# Designing a minibinder for a bacterial DUF2958 domain-containing protein

Target sequence: MNRLITPEFIAECQAYPLGSQSKSDNPEVVAKFFDSYGSASWYVIELDPEQEMAFGYVTGLQQDELGYFSISELASIIHPTLQVPRIEQDAYFSKCRLNEVK

Starting binder: SMAEKILEIIEILESAYKRNRGHPELAERIKQMGIDLAKLVFSEEGLKEFKLSEEDLKEIKESLRNFAKLSGAEEEIEKVLN

Structure prediction before any mutation:
């Protein structure tokens, strides 16, 4: 079981399967993950919970961009020094529109 | 060296605490990681395993006290260091 695929996260994303917001120029962003030891953030727009794949907006790496990312891969990212998982869901994130996080 | 690794961990925890002040539950978890590190290093087993010099232990104690002041873990960490 993936530690980031929680019942709460699934419930937040339930109305937003992959492709569900493809016609919107300014889709809803329904959840956020972030690197607690760095600057990267993963804003979730759509989710396939069975494949653990999201479509969303990634910031704080080389380039801010929309794309697909794996929640299971996020869950697997380990801090090389601390040897602990580093990606967490932002429990204080409120649903917003994509243009509000750009 | 082991002392350098321990000091590096404390520095990472300080930076992570500062970064995550807006996430109280995560900040509290980071504070607890610093307390746990202090317990690990200064436990009977830790002192035997790490074989740190008195100078290294002094430096690590000062670093842990700085973390304690930052994170509000003074009471918990002083119990371990004393």
């Amino acid at each position: 079981m993936n530690r980031l695929i929680t019942p709460e996260f699934i419930a937040e994303c339930q109305a937003y399967p992959l492709g569900s917001q493809s016609k919107s120029d300014n889709p809803e962003v329904v959840a956020k993950f972030f690197d607690s030891y760095g600057s990267a953030s993963w804003y979730v727009i759509e989710l396939d919970p069975e494949q653990e794949m999201a479509f969303g907006y990634v910031t704080g790496l080389q380039q801010d961009e929309l794309g697909y990312f794996s929640i299971s891969e996020l869950a697997s990212i380990i801090h090389p020094t601390l040897q602990v998982p580093r990606i967490e869901q932002d429990a204080y994130f409120s649903k917003c529109r994509l243009n509000e996080v750009k | 060296s082991m002392a350098e690794k321990i000091l590096e961990i404390i520095e990472i925890l300080e930076s992570a605490y500062k970064r995550n002040r807006g996430h109280p539950e995560l900040a509290e978890r980071i504070k607890q990681m610093g307390i746990d590190l202090a317990k690990l290093v200064f436990s009977e087993e830790g002192l035997k395993e790490f074989k740190l010099s008195e100078e290294d232990l002094k430096e690590i104690k000062e670093s842990l006290r700085n973390f304690a002041k930052l994170s509000g873990a003074e009471e918990e960490i002083e119990k371990v260091l004393n």

All structures here are predicted, and each verdict on binding comes from scoring their interfaces, not from measurement.

## Trial 1

Problem: The starting binder is the first working design, and it has no reliable pose on the target. What does E8Q + E25L do, removing negative charges from its helices 1 and 2?

Solution: Predicted binding is weaker, so the working design stays. The variant has no reliable pose either, leaving no contacts to explain the result.

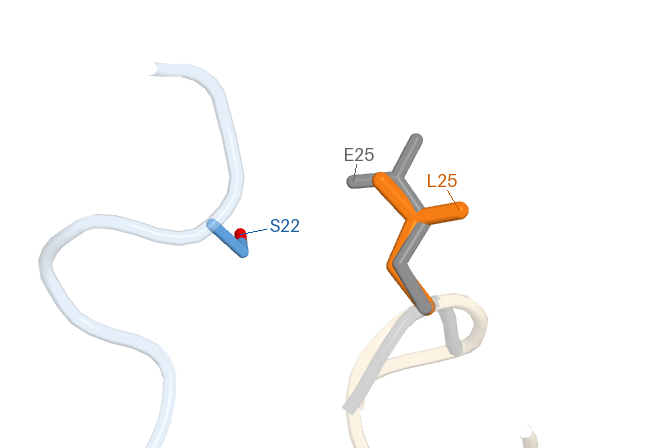
E25L in an overlay near target Ser22, with the old side chain gray, the new one orange and target residues blue. The close-ups each come from a single predicted structure, whose polar contacts are dashed; only those that persist from model to model count as bonds in the text.

## Trial 2

Problem: I12V + R19I shortens one side chain on helix 1 and makes another hydrophobic. Neither has known contacts. How does the variant compare?

Solution: It has weaker predicted binding and is dropped. Its placement is too uncertain to suggest why.

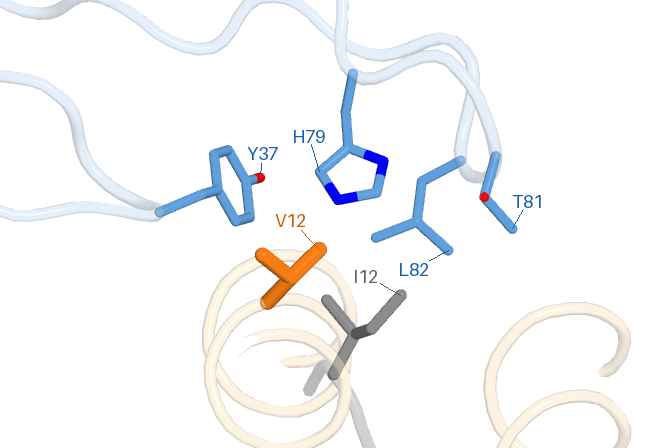
I12V with target Tyr37, His79, Thr81 and Leu82.

## Trial 3

Problem: What follows from E8Q + A16G, both on helix 1 of the still unplaced binder?

Solution: Predicted binding weakens, and the pair is discarded. No dependable pose emerges. Glycine may loosen the helix, but its effect is not isolated.

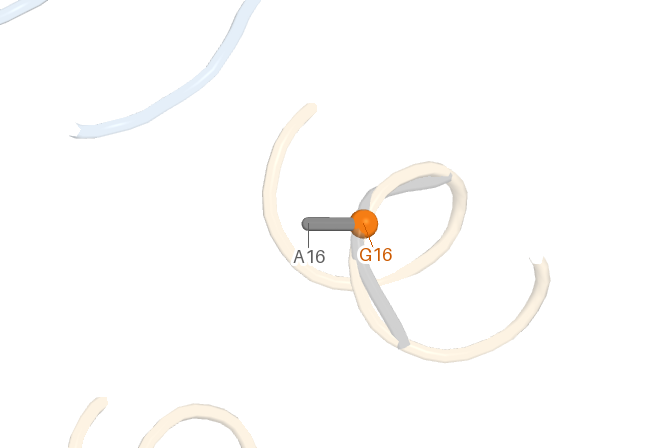
A16G in an overlay, with no target residue close enough to draw.

## Trial 4

Problem: E8A + M33I trims helix 1 and puts a branched side chain on helix 2, at positions with no established partners. What happens?

Solution: The starting binder stays, as the variant's predicted binding is weaker. The pose remains unresolved, and so does the cause.

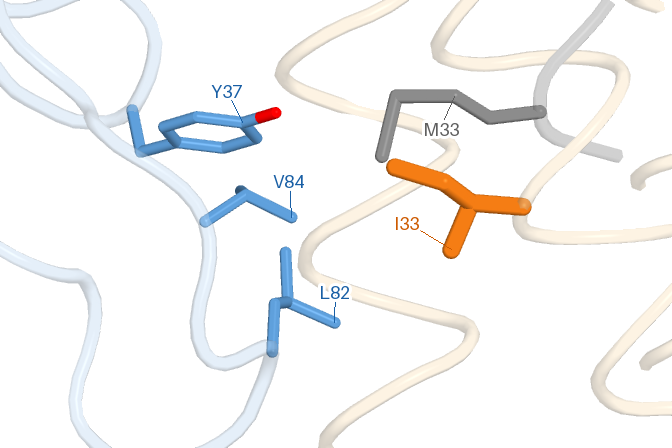
M33I with target Tyr37, Leu82 and Val84.

## Trial 5

Problem: I12S + R19Y + M33Y puts a small polar residue on helix 1 and an aromatic ring on each of helices 1 and 2. With no contacts to go on, what would you expect?

Solution: Predicted binding is weaker, and none of these is kept. No trustworthy interface is available to interpret.

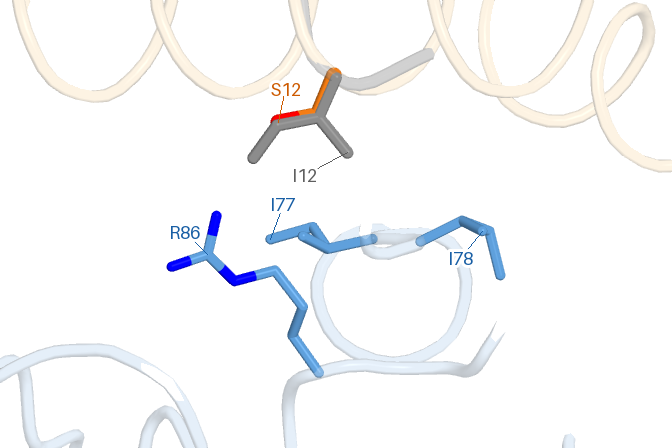
I12S in an overlay with target Ile77, Ile78 and Arg86.

## Trial 6

Problem: E8Y + I12V enlarges one helix 1 side chain and shrinks another, both without known partners. What is the effect?

Solution: The pair is set aside for weaker predicted binding. Once more, an uncertain pose leaves the reason open.

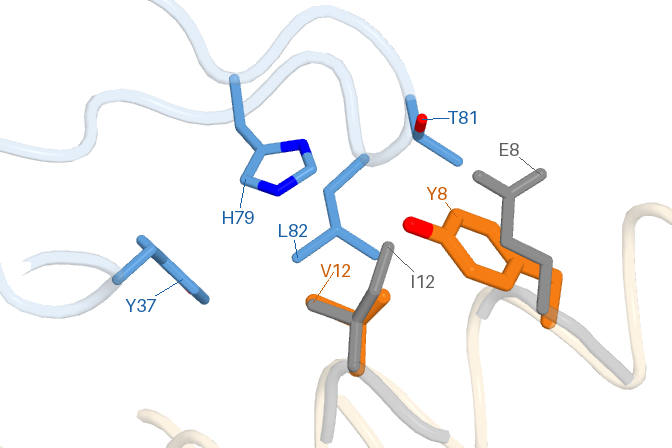
I12V and E8Y with target Tyr37, His79, Thr81 and Leu82.

## Trial 7

Problem: S15D + L26V adds an acid to helix 1 and shortens a hydrophobic residue on helix 2. Neither old residue has established contacts. How does this fare?

Solution: Predicted binding is much stronger, and the variant becomes the working design, now with a credible pose. Val26 packs against Glu88 on a target strand, while Asp15 makes no consistent contact. The compact valine may let helix 2 settle against the target, though the substitutions are not tested separately.

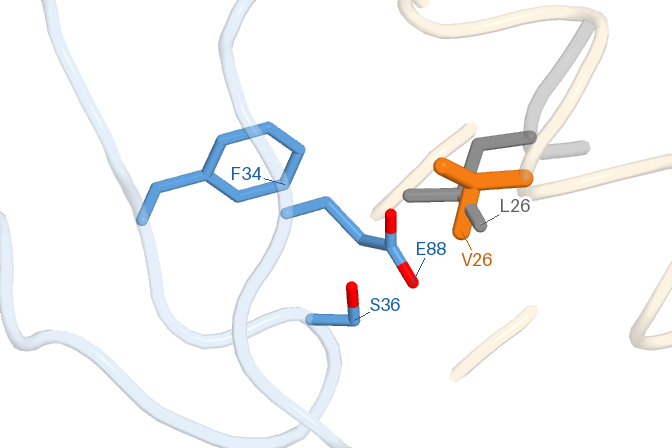
L26V with target Phe34, Ser36 and Glu88.

## Trial 8

Problem: Ile30 on helix 2 only grazes target Tyr37, and Leu52, in a binder loop, has no regular partner. What does I30K + L52P do?

Solution: Predicted binding is far weaker, so both are dropped. The pose becomes unreliable. The old residues touch so little of the target that their contacts do not explain this.

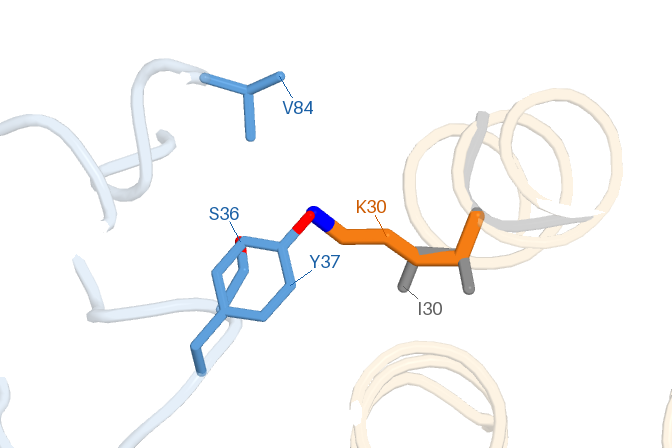
I30K in an overlay with target Ser36, Tyr37 and Val84.

## Trial 9

Problem: On helix 2, Arg29 forms a salt bridge with target Glu88, and Ile30 brushes target Tyr37. How does R29K + I30K compare?

Solution: It shows much weaker predicted binding and is not kept. The binder can no longer be placed with confidence. Lysine preserves the positive charge at 29, so charge there is evidently not enough.

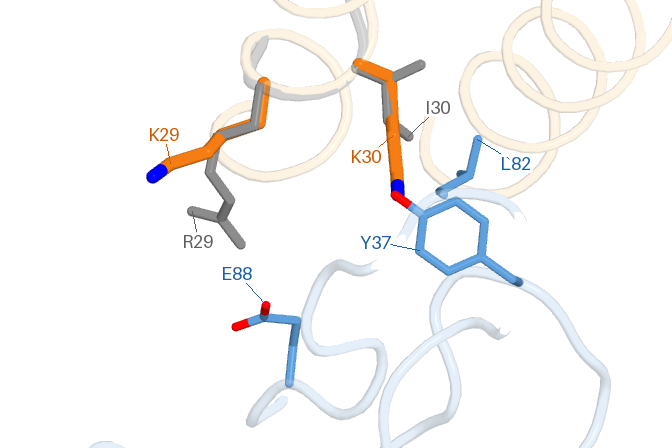
I30K and R29K in an overlay with target Tyr37, Leu82 and Glu88.

## Trial 10

Problem: I30K + L40E replaces two hydrophobic helix 2 residues with charged ones. Ile30 skims target Tyr37, and Leu40 has no lasting target contact. What results?

Solution: Predicted binding is far stronger, giving a new working design. Lys30 hydrogen-bonds to Ser36 and Tyr37 in a target loop and packs against Tyr37. Its long chain and polar tip plausibly suit that loop. Yet I30K also appears in trials 8 and 9, so its companions seem to matter, even though Glu40 makes no consistent target contact.

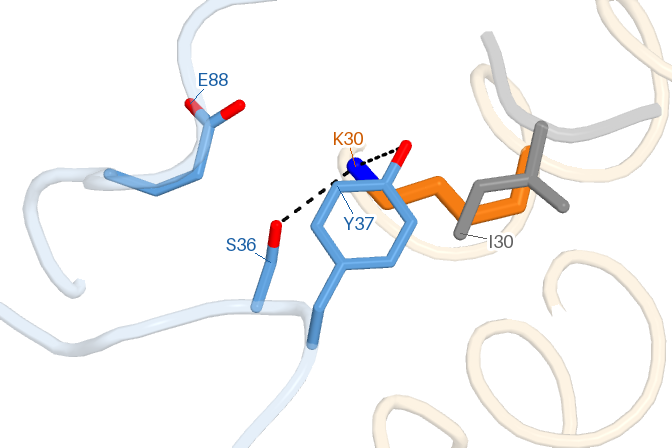
I30K with target Ser36, Tyr37 and Glu88.

## Trial 11

Problem: E11D + R29K preserves both charges. Glu11 on helix 1 has no regular target partner, while Arg29 pairs with target Glu88. What is the outcome?

Solution: Predicted binding is much weaker, and the working design stands. The variant lacks a dependable pose. A disturbed salt bridge is possible, but either substitution could contribute.

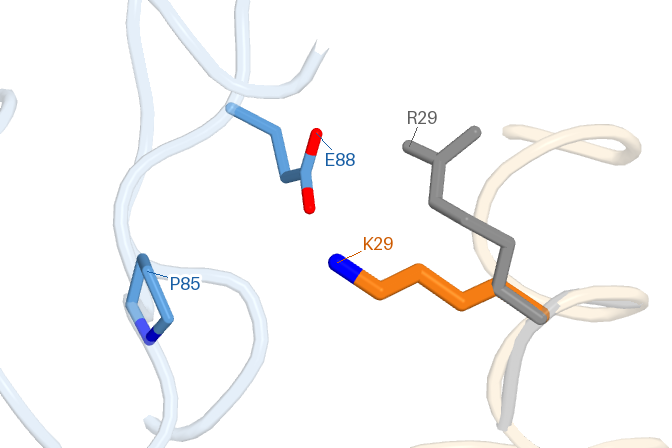
R29K in an overlay with target Pro85 and Glu88.

## Trial 12

Problem: On helix 2, Glu25 grazes target Ala91 and Tyr92, Lys30 bonds to target Ser36 and Tyr37, and Met33 packs against target Val84. What does E25L + K30N + M33F do?

Solution: The variant is dropped, with far weaker predicted binding. Leu25 packs against target Tyr92 and Phe33 against target Leu82, while Asn30 keeps only its hydrogen bonding to Tyr37. On helix 1, Ile12 and Arg19 lose their packing on Tyr37, and Arg19 its bond to the target's Gly38 backbone. The new hydrophobic contacts apparently cannot make up for a looser hold on this loop.

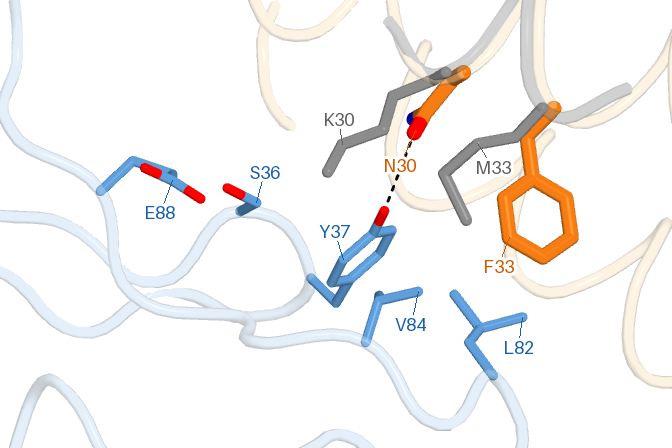
K30N and M33F with target Ser36, Tyr37, Leu82, Val84 and Glu88.

## Trial 13

Problem: R29K + K51G changes the binder's partner for target Glu88 and a loop lysine with no steady target contact. How does it fare?

Solution: Much weaker predicted binding rules it out, and the pose is uncertain. R29K is shared with trials 9 and 11, which casts suspicion on it without isolating it.

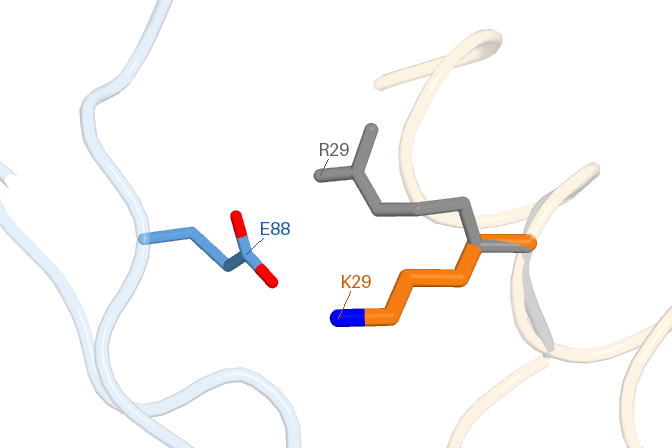
R29K in an overlay with target Glu88.

## Trial 14

Problem: Neither Glu11 on helix 1 nor Lys51 in the binder loop consistently touches the target. What does E11D + K51G do?

Solution: Predicted binding is about the same, so the working design stays. Neither new residue gains a steady contact. Their tolerance here points to R29K, in those combinations, as the likelier cause of the losses in trials 11 and 13.

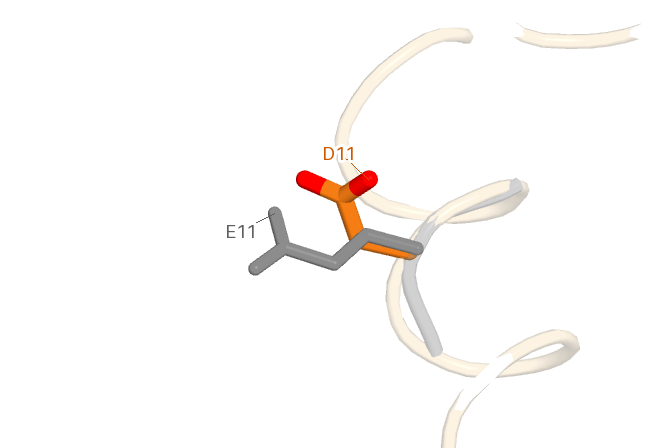
E11D, with no target residue close enough to draw.

## Trial 15

Problem: On helix 1, Glu8 packs against target Thr81. Arg19 lies against target Tyr37 and Gly38, hydrogen-bonding to the Gly38 backbone. What follows from E8S + R19S?

Solution: Predicted binding becomes far weaker, and the pair is discarded. No reliable pose remains. Serine is probably too short to replace these contacts, though the two effects cannot be separated.

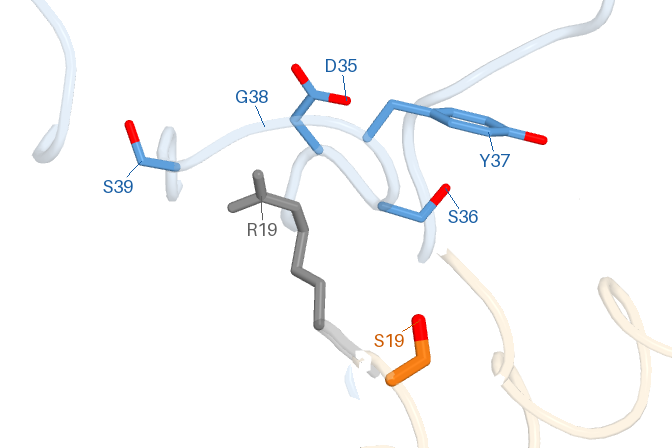
R19S in an overlay with target Asp35 through Ser39.

## Trial 16

Problem: V26L + K30I + M33Q restores two starting residues and makes position 33 polar. Val26 currently touches target Glu88, Lys30 target Ser36 and Tyr37, and Met33 target Val84. What happens?

Solution: Predicted binding is much weaker, and nothing is carried forward. Leu26 packs against target Phe34 and Ser36 instead, Ile30 has no stable contact, and Gln33 only brushes target Tyr37 and Val84. Lost hydrogen bonds at 30 and poorer hydrophobic packing at 33 may both contribute.

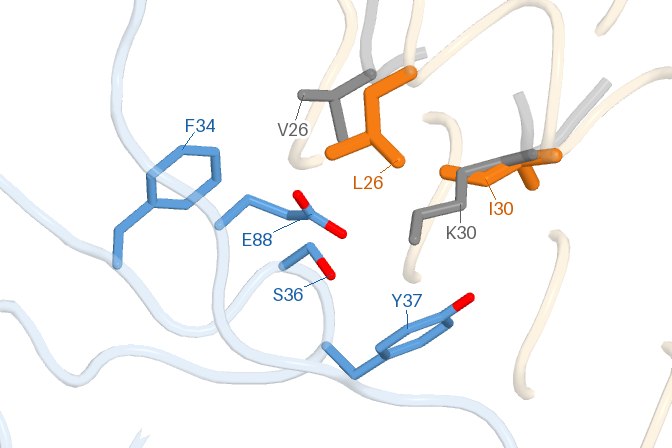
V26L and K30I with target Phe34, Ser36, Tyr37 and Glu88.

## Trial 17

Problem: His23, in the loop between binder helices 1 and 2, packs against target Phe34 and Asp90 and hydrogen-bonds to Asp90. Glu25 skims target Ala91 and Tyr92. How does H23G + E25N compare?

Solution: With far weaker predicted binding, it is not kept. Gly23 only grazes target Ala91 and Tyr92, and Asn25 has no steady partner. Binder Arg21 now packs against Phe34 and Asp90, but near the like charge of target Lys32. Binder Ile12 loses target His79 and Thr81, and Asn20 its bond to the target's Ser36 backbone. Removing the histidine ring probably lets the binder shift.

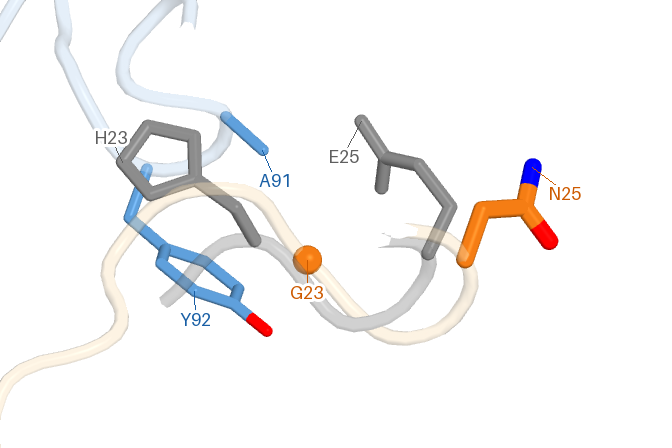
H23G and E25N in an overlay with target Ala91 and Tyr92.

## Trial 18

Problem: Arg29 forms a salt bridge with target Glu88, Met33 packs against target Val84, and Leu52 has no regular target contact. What does R29K + M33I + L52P do?

Solution: Predicted binding is stronger, and all three enter the working design. Lys29 keeps the salt bridge and also packs against Glu88. Ile33 keeps the Val84 contact, and binder Leu13 gains packing on target Leu82. The branched isoleucine may improve the fit against this hydrophobic patch, but no substitution can take sole credit. Each appears in earlier, weaker variants, so their value seems to depend on context.

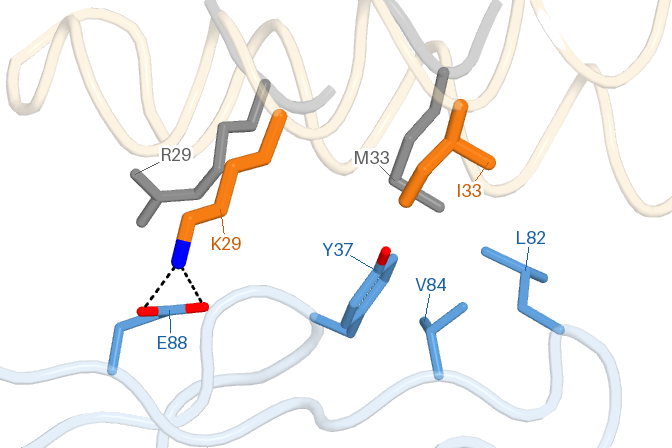
M33I and R29K with target Tyr37, Leu82, Val84 and Glu88.

## Trial 19

Problem: Val26 and Lys29 both pack against target Glu88, and Lys29 forms the salt bridge. What results from V26K + K29H?

Solution: Predicted binding is far weaker, so the working design stands. The pose is no longer reliable. Histidine is usually uncharged, and lysine may be too long at 26, so shifting the charge along the helix probably disrupts the pairing with Glu88.

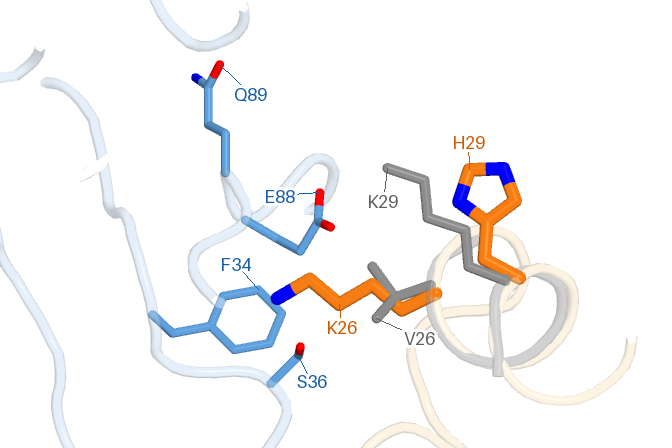
V26K and K29H in an overlay with target Phe34, Ser36, Glu88 and Gln89.

## What the predictions favor

The best design comes from trial 18 and carries S15D + L26V + R29K + I30K + M33I + L40E + L52P. It has a confidently modelled interface and far stronger predicted binding than the start.

Final binder: SMAEKILEIIEILEDAYKRNRGHPEVAEKKKQIGIDLAKEVFSEEGLKEFKPSEEDLKEIKESLRNFAKLSGAEEEIEKVLN

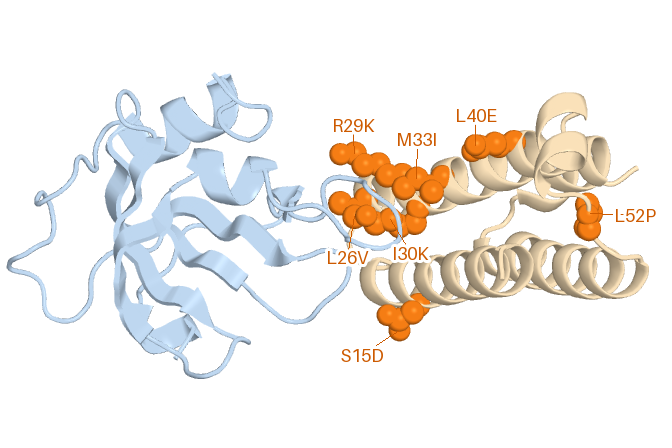
The final complex, with the target pale blue, the binder pale orange and side chains that differ from the start as orange spheres.

The predictions favor hydrophobic side chains facing the target's loop from His79 to Val84. Binder Ile9, Ile12 and Leu13 all meet target Leu82, Ile12 also reaches His79, Thr81 and Tyr37, and Ile33 covers Val84.

The target's loop from Ser36 to Gly38 appears to want packing combined with hydrogen bonds. Binder Ala16 lies against Tyr37, Arg19 and Asn20 bond to the loop's backbone, and Lys30 bonds to Ser36 and Tyr37.

At target Glu88, the models favor a compact valine at binder position 26 and a positive charge at 29, with arginine or lysine preferred according to the other substitutions. Nearby, binder His23 rests its ring against target Phe34 and Asp90, and Pro24 meets target Tyr92.

The predictions discourage combinations that shorten binder residues 19, 23 or 30, enlarge 26, or put an aromatic or polar residue at 33. Because every trial changes several positions, these preferences are inferences, and a substitution is best judged together with its companions.